# Swapping side chains on a nanobody against rubrerythrin

The target is rubrerythrin (Rr1) from Archaeoglobus.

Target sequence: METPKNLLKGYIGESLAISRYQIYSSIAEAEKFIYVAKYFREVIENEKKHAEIFANLIKKLDIEPSEVEVKAPIKFGTTAENLRYAVEGEKWEAEEFYPSTAEVAEKEGFKEVAERFRALTKVEFSHQRKFAKLLELIENDQMFKRDEEVEWMCLVCGYTEKGKEPPKVCPNCGAMYYHFVSKDILAY

Starting nanobody, numbered sequentially along the chain: EVQLVESGGGLVEAGGSLRLSCVASGLTSSKYFMAWFRQVPGQEREFVSHIIPRGGTTYYADSVKGRFTISRDNAKNAMYLQMNELKPDDTAVYYCAANVFTPGSSRSGRGQSFWGQGTQVTVSS

Backbone model:
Amino acid sequence: METPKNLLKGYIGESLAISRYQIYSSIAEAEKFIYVAKYFREVIENEKKHAEIFANLIKKLDIEPSEVEVKAPIKFGTTAENLRYAVEGEKWEAEEFYPSTAEVAEKEGFKEVAERFRALTKVEFSHQRKFAKLLELIENDQMFKRDEEVEWMCLVCGYTEKGKEPPKVCPNCGAMYYHFVSKDILAY
Amino acid sequence: EVQLVESGGGLVEAGGSLRLSCVASGLTSSKYFMAWFRQVPGQEREFVSHIIPRGGTTYYADSVKGRFTISRDNAKNAMYLQMNELKPDDTAVYYCAANVFTPGSSRSGRGQSFWGQGTQVTVSS
Repeated sequence: METPKNLLKGYIGESLAISRYQIYSSIAEAEKFIYVAKYFREVIENEKKHAEIFANLIKKLDIEPSEVEVKAPIKFGTTAENLRYAVEGEKWEAEEFYPSTAEVAEKEGFKEVAERFRALTKVEFSHQRKFAKLLELIENDQMFKRDEEVEWMCLVCGYTEKGKEPPKVCPNCGAMYYHFVSKDILAY
Repeated sequence: EVQLVESGGGLVEAGGSLRLSCVASGLTSSKYFMAWFRQVPGQEREFVSHIIPRGGTTYYADSVKGRFTISRDNAKNAMYLQMNELKPDDTAVYYCAANVFTPGSSRSGRGQSFWGQGTQVTVSS
């Protein structure tokens, strides 16, 4: 049976994602991609819950600590490069790891585990889509500049303004332009 | 070398009972998953039942729930499947499987799945 090993791999993978995304968030903040830094922190909270779900299943099934082989894609770069690594990792989890491990869990009689892997597949697709959108915006120089007017929101104070660019300085709180996000990305 | 040996298969009339046994040898730990699978020629191997390493908690395929009971004796490294109210659809080769999660330097002891050779169960109508 492979499902007990796949639970250990899932726990390790979610735990590695937490560490990687903490570093990516710090780099994004230093490069003045404040919303990207914030989104990595939001995803970290999701990954913490995922790791807890795996830990609880490992305990419930009385899985003994053991050796498993895992991929360790520990790479760091610019925010664009880090978003690309995140997209690739989330894509692999959503398209390959969780769907295949869900099928194995079903065939091996681990029905609860199969349901969790299928639910996680949906979460990882959601993360992939948003990381990919943020990457697209950075690569097209559209994080802070658009072809059409959009609504910009200050992440510090909530001030909003329509325009092709955010205010250079927030009229309400004085935050610089890089503290703004377009509202269309918030809903994405 | 880890070996799993099934026994207790045979021919039985519909509504009858059989008890399968699986004895594991070559294990260095008592903490391992054990499971029963079955296979009809030309079909994929299907899950029947498994039991957690500690014992007590059991899981069953819907097709056998309420009729089959899995148990284990960790002192003997043995697992049992009590099969009651047998149906012709239960006719298959029954395999014992184990997952070993002991630390080790060899591939044979490192999170591997082991399978027995199987025991035939035939249920006549």

All the structures here, and every gain, loss or tie, come from computation rather than measurement.

## Variant 1: Phe33Met/Ala35Ser

With Phe33Met/Ala35Ser, both in the nanobody's CDR1, the modelled interaction stays about as strong as in the starting design, our initial template. Phe33 rests against a largely hydrophobic patch formed by the target's Met1, Pro4, Leu61, Ile63 and Phe110. Methionine keeps only Phe110, while Ser35 just grazes the Met1 that alanine sat against.

Nearby, the binder's His50 picks up Met1 and moves its hydrogen bond from the backbone of target Gly109 to that of Glu108, which may offset some of the losses. The template is unchanged.

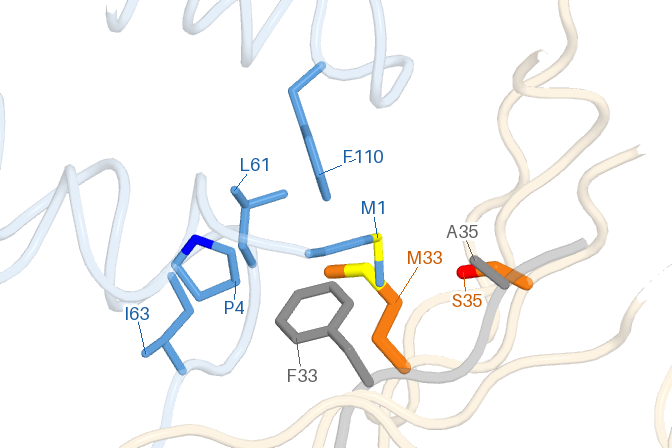
Phe33Met/Ala35Ser beside target Met1, Pro4, Leu61, Ile63 and Phe110, with old side chains in gray, new ones in orange and target residues in blue. Only one of the repeated predictions is pictured each time, with dashes for its possible hydrogen bonds; the text follows the consensus of the predictions, so the two can differ.

## Variant 2: Phe101Leu/Ser113Met

The CDR3 pair Phe101Leu/Ser113Met makes the modelled interface deteriorate sharply, and no reliable binding arrangement emerges. In the template, Phe101 lies across the target's Pro4, Lys5, Leu8 and Ser66, and Ser113 hydrogen-bonds to the backbone of Met1. Leucine offers less surface than the ring and methionine has no hydroxyl, so either swap could be responsible.

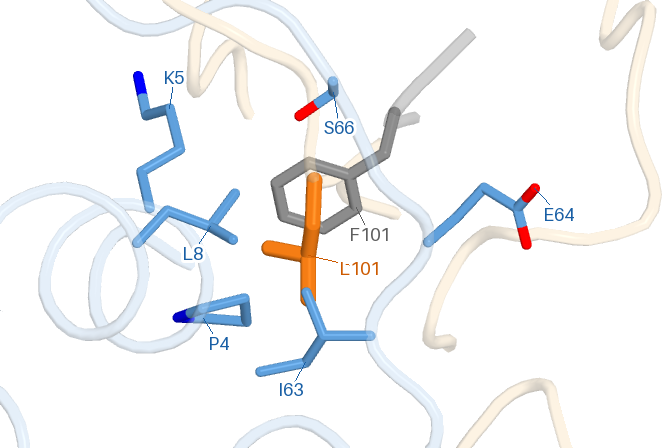
Phe101Leu overlaid on the template's pose, near target Pro4, Lys5, Leu8 and Ser66.

## Variant 3: Ala35Leu

Ala35Leu alone gives a much weaker modelled interaction, with no dependable pose. The alanine's methyl group already touches the target's Met1. Since small serine was tolerated in variant 1, the likely trouble is that leucine does not fit. We keep alanine.

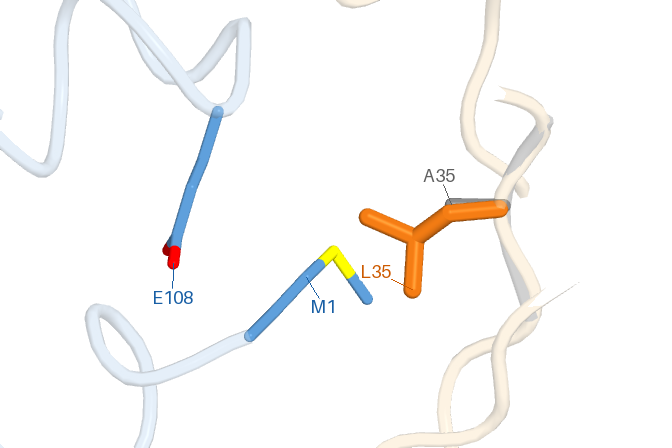
Ala35Leu superimposed on the template's pose, with target Met1 and Glu108.

## Variant 4: Phe33Trp

Under Phe33Trp, the modelled interface deteriorates badly. The nanobody no longer settles convincingly on the target, so there are no new contacts to read. Tryptophan's double ring is probably too large for the space phenylalanine occupies among target Met1, Pro4, Leu61, Ile63 and Phe110.

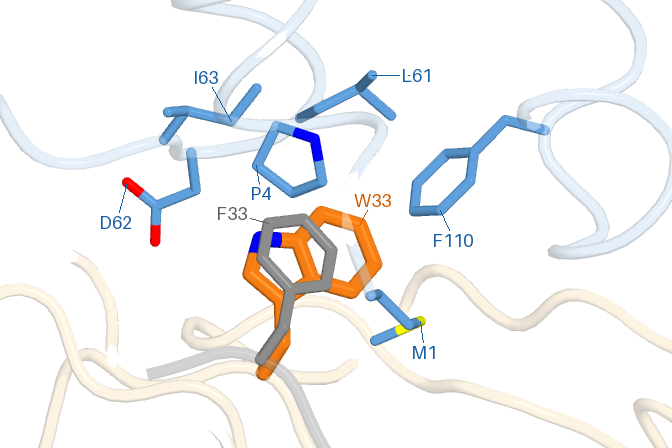
Phe33Trp amid target Met1, Pro4, Leu61, Ile63 and Phe110.

## Variant 5: Ala35Glu/Tyr59Asp

Ala35Glu/Tyr59Asp leaves the modelled interaction far weaker and its geometry uncertain. Ala35 touches the target's Met1, and Tyr59, in CDR2, leans on its Leu61. Both swaps put a negative charge against a greasy side chain, where shedding water is costly, though their effects cannot be separated.

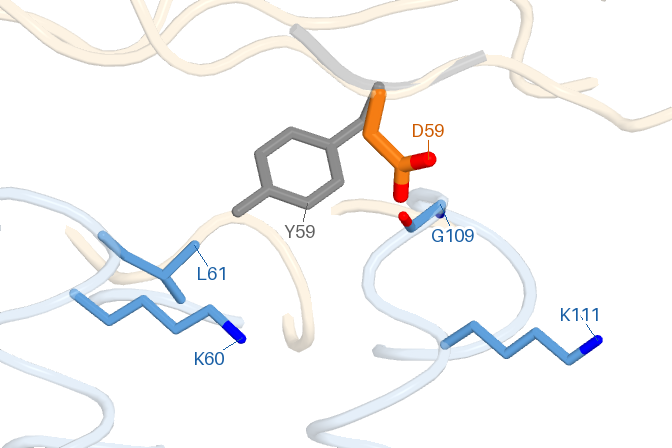
Tyr59Asp placed on the template's pose, near target Lys60, Leu61, Gly109 and Lys111.

## Variant 6: Tyr59Leu/Phe101Met

Combining Tyr59Leu/Phe101Met also produces a much poorer modelled interface, without a trustworthy pose. The new residues are hydrophobic, but the binder gives up one ring against target Leu61 and another against Pro4, Lys5, Leu8 and Ser66. Flat, rigid shape may matter at one or both positions.

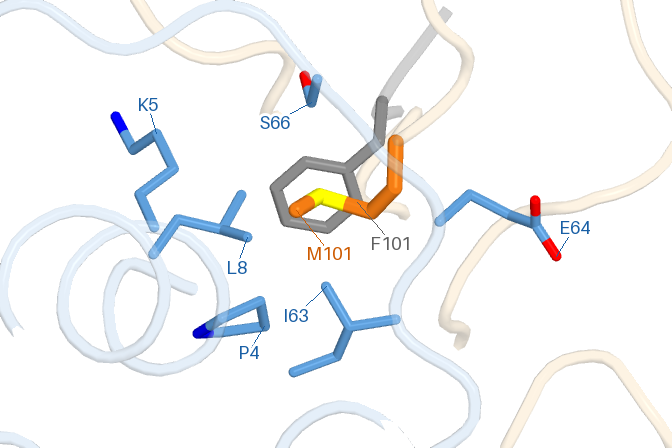
Phe101Met next to target Pro4, Lys5, Leu8 and Ser66.

## Variant 7: Ser113Gly

The single swap Ser113Gly weakens the modelled interaction drastically, and no clear pose remains. Glycine cannot make serine's side-chain hydrogen bond to the backbone of target Met1, and it also loosens the chain. Either effect could explain why this small CDR3 residue matters so much. Losing it might also have been enough to undo variant 2.

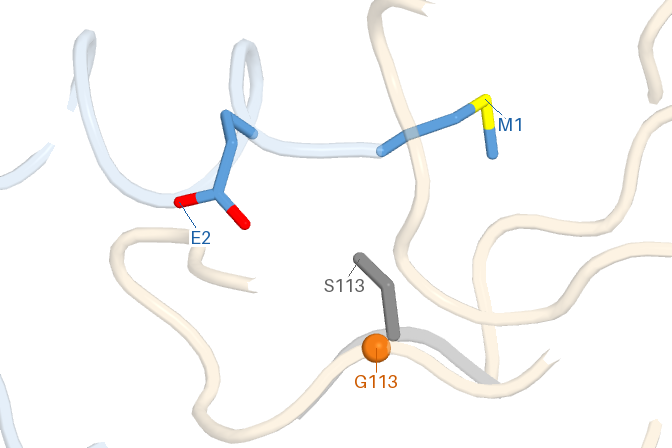
Ser113Gly laid over the template's pose, beside target Met1 and Glu2.

## Variant 8: Phe101Met/Ser113Trp

For Phe101Met/Ser113Trp, the modelled interface is again far worse, and the binder's placement is unreliable. Tryptophan puts a bulky ring where serine bonded to the target's Met1, while methionine replaces the ring over Pro4, Lys5 and Leu8. Phe101 has only been changed alongside other residues, so its own importance remains unproven.

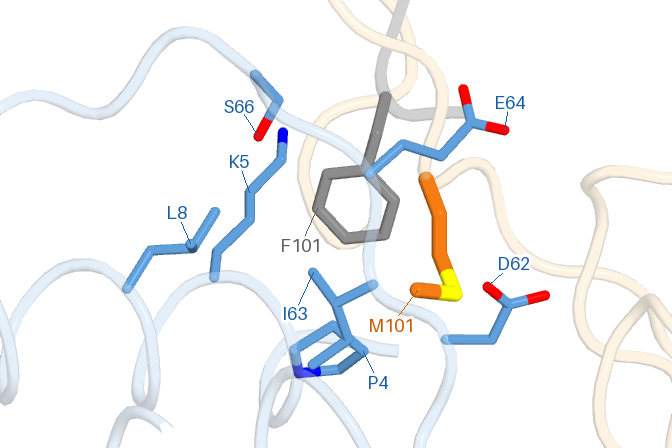
Phe101Met shown with target Pro4, Lys5, Leu8, Ile63 and Ser66.

## Variant 9: Lys31Phe/Asn99Lys

The modelled interaction gets much weaker with Lys31Phe/Asn99Lys, which yields no credible pose. Lys31, in CDR1, lies against the target's Glu64, and phenylalanine removes a positive charge from that acidic neighborhood. Asn99, in CDR3, nestles against target Met1 and hydrogen-bonds to its backbone, a close fit that long, charged lysine may be unable to copy.

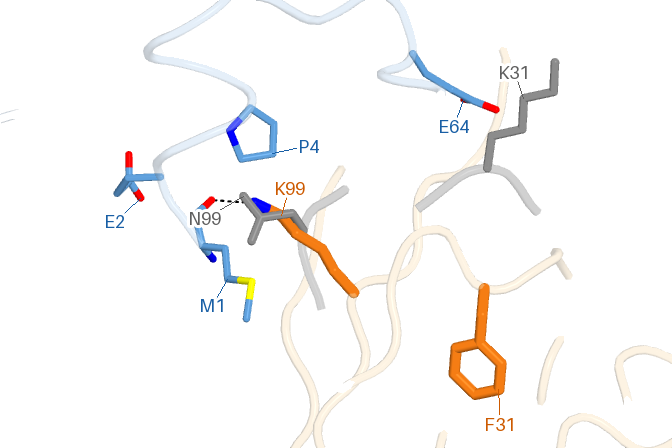
Lys31Phe/Asn99Lys with target Met1, Glu2, Pro4 and Glu64.

## Variant 10: Phe33Tyr/Asn99Gly

Phe33Tyr/Asn99Gly brings a steep deterioration of the modelled interface, again leaving the pose unresolved. Tyrosine adds a hydroxyl to the ring facing the target's hydrophobic patch, and glycine deletes the amide that bonded to Met1. Crowding and a lost hydrogen bond are both plausible causes. The starting design remains the template.

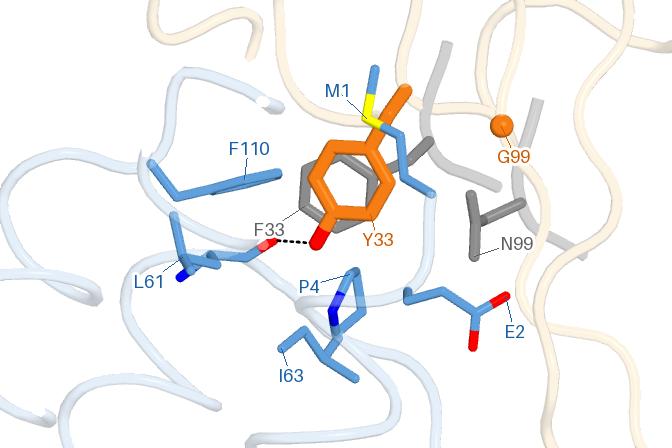
Phe33Tyr/Asn99Gly near target Met1, Pro4, Leu61, Ile63 and Phe110.

## Variant 11: Lys31Arg/Phe33Ile

With Lys31Arg/Phe33Ile, the modelled interaction gets stronger. Where Lys31 rested on the target's Glu64, Arg31 forms a salt bridge with Asp62 in the same loop. Arginine's broad, positively charged tip is well suited to a carboxylate.

Ile33 holds on to target Met1 and Phe110 but lets go of Pro4, Leu61 and Ile63. Elsewhere, binder Phe101 gains Glu67, while Ile52 loses Asp62 and Tyr59 loses Leu61. The salt bridge is a tempting explanation, but neither swap is tested alone. Both go into the new template.

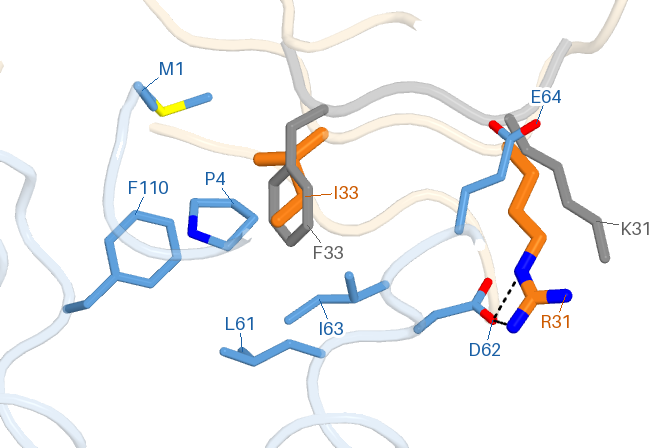
Lys31Arg/Phe33Ile alongside target Met1, Asp62, Glu64 and Phe110.

## Variant 12: Gly55Leu/Gly111Leu

The modelled interface improves under Gly55Leu/Gly111Leu. Gly55, in CDR2, had no consistent partner, whereas Leu55 rests against the target's Asp62. In CDR3, Gly111 used its backbone to hydrogen-bond to target Lys5; Leu111 trades that for packing against Pro4, Lys5 and Ser66. Binder Phe101 also shifts its contact from Glu67 to Glu64.

The leucines probably cover surface that the glycines left open, including the carbon portions of polar side chains. We cannot tell which contributes more, and both are carried forward.

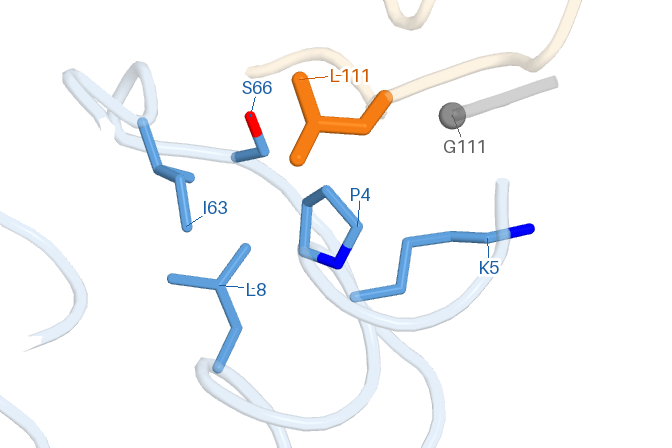
Gly111Leu against target Pro4, Lys5, Leu8 and Ser66.

## Variant 13: Ile52Val

Ile52Val makes little difference to the modelled interaction. Valine is one carbon shorter, but this CDR2 residue still reaches the target's Leu61 and Asp62, suggesting that either branched side chain will do. The template keeps isoleucine.

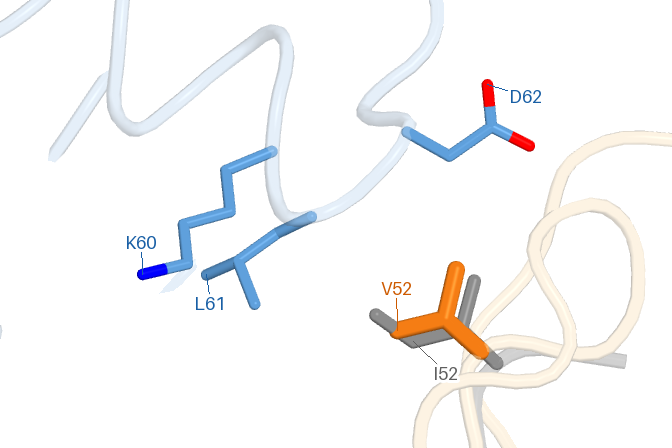
Ile52Val beside target Lys60, Leu61 and Asp62.

## Variant 14: Gly104Ile

Gly104Ile, in CDR3, strengthens the modelled interaction. The glycine had no regular contact with the target, and isoleucine only brushes Glu67, so contacts hardly explain the gain. A branched residue might stiffen the loop in a useful shape, but that is conjecture. Ile104 joins the template.

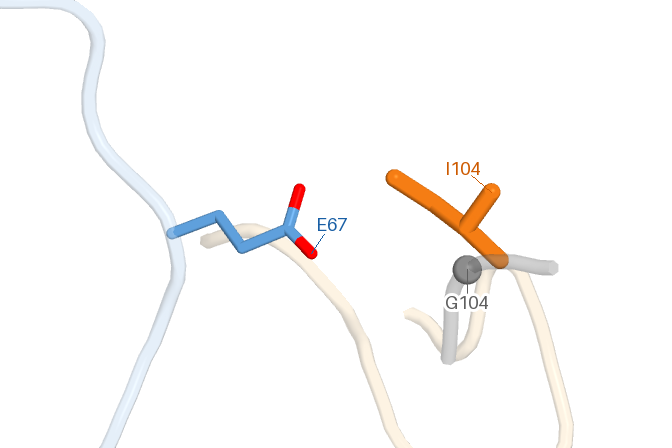
Gly104Ile and target Glu67.

## Variant 15: Ser108Arg/Gly109Ser

With Ser108Arg/Gly109Ser in the binder's CDR3, the modelled interface deteriorates. Ser108 hydrogen-bonds to the target's Glu67 and sits against it; Arg108 makes a salt bridge instead. Ser109 preserves the glycine's backbone-to-backbone hydrogen bond with that same glutamate.

Further off, binder Phe101 gains target Ile63, but Asn99 loses Pro4 and Leu111 loses Ser66. One or both swaps may nudge the loop out of position, costing more than the salt bridge returns. Neither is kept.

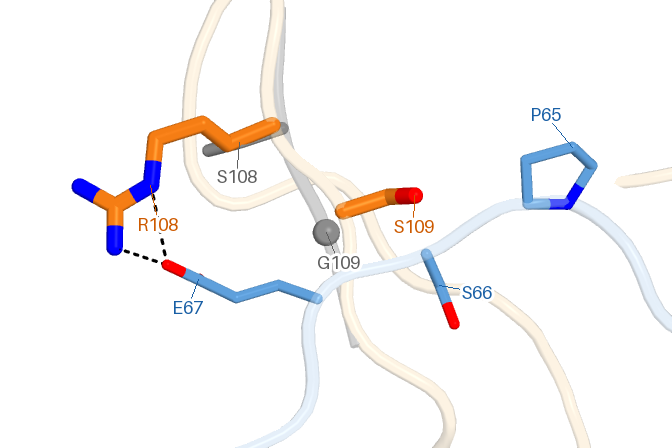
Ser108Arg/Gly109Ser next to target Pro65, Ser66 and Glu67.

## The resulting nanobody

The best design is variant 14, carrying Lys31Arg/Phe33Ile/Gly55Leu/Gly104Ile/Gly111Leu. Its modelled interaction is far stronger than the starting design's, although confidence in the predicted interface is only moderate.

Final sequence: EVQLVESGGGLVEAGGSLRLSCVASGLTSSRYIMAWFRQVPGQEREFVSHIIPRLGTTYYADSVKGRFTISRDNAKNAMYLQMNELKPDDTAVYYCAANVFTPISSRSGRLQSFWGQGTQVTVSS

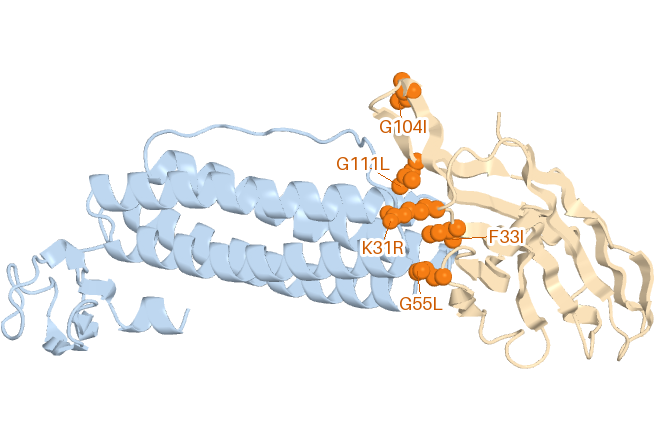
The whole final complex, with the target in pale blue, the binder in pale orange and the side chains that differ from the start as orange spheres.

## What this target wants from a binder

The predictions favor a close fit around the target's Met1. Binder Ser113 and Asn99 hydrogen-bond to its backbone, so keep these small and polar; the evidence is most direct for Ser113. Position 35 should stay small, and position 33 suits a moderately sized hydrophobic residue such as isoleucine, bridging target Met1 and Phe110.

Along the target's acidic loop, they favor the binder's Arg31 and Arg54 paired with Asp62, Leu55 resting on it, and Ser108 and Gly109 hydrogen-bonded to Glu67. Binder Leu111 covers target Pro4 and Ser66, isoleucine is preferred to glycine at 104, and either isoleucine or valine at 52 serves against target Leu61. The rings of Tyr59 and Phe101 are best retained, though neither is changed in isolation. The framework contributes too, with Phe37 on target Met1, Phe47 on Glu108 and Gly109, and Glu44 paired with Lys107.

The models argue against extra bulk at binder positions 33 and 35, against replacing Ser113 and, less firmly, against charges beside the target's hydrophobic residues. An added salt bridge does not guarantee a predicted gain if the packing around it suffers.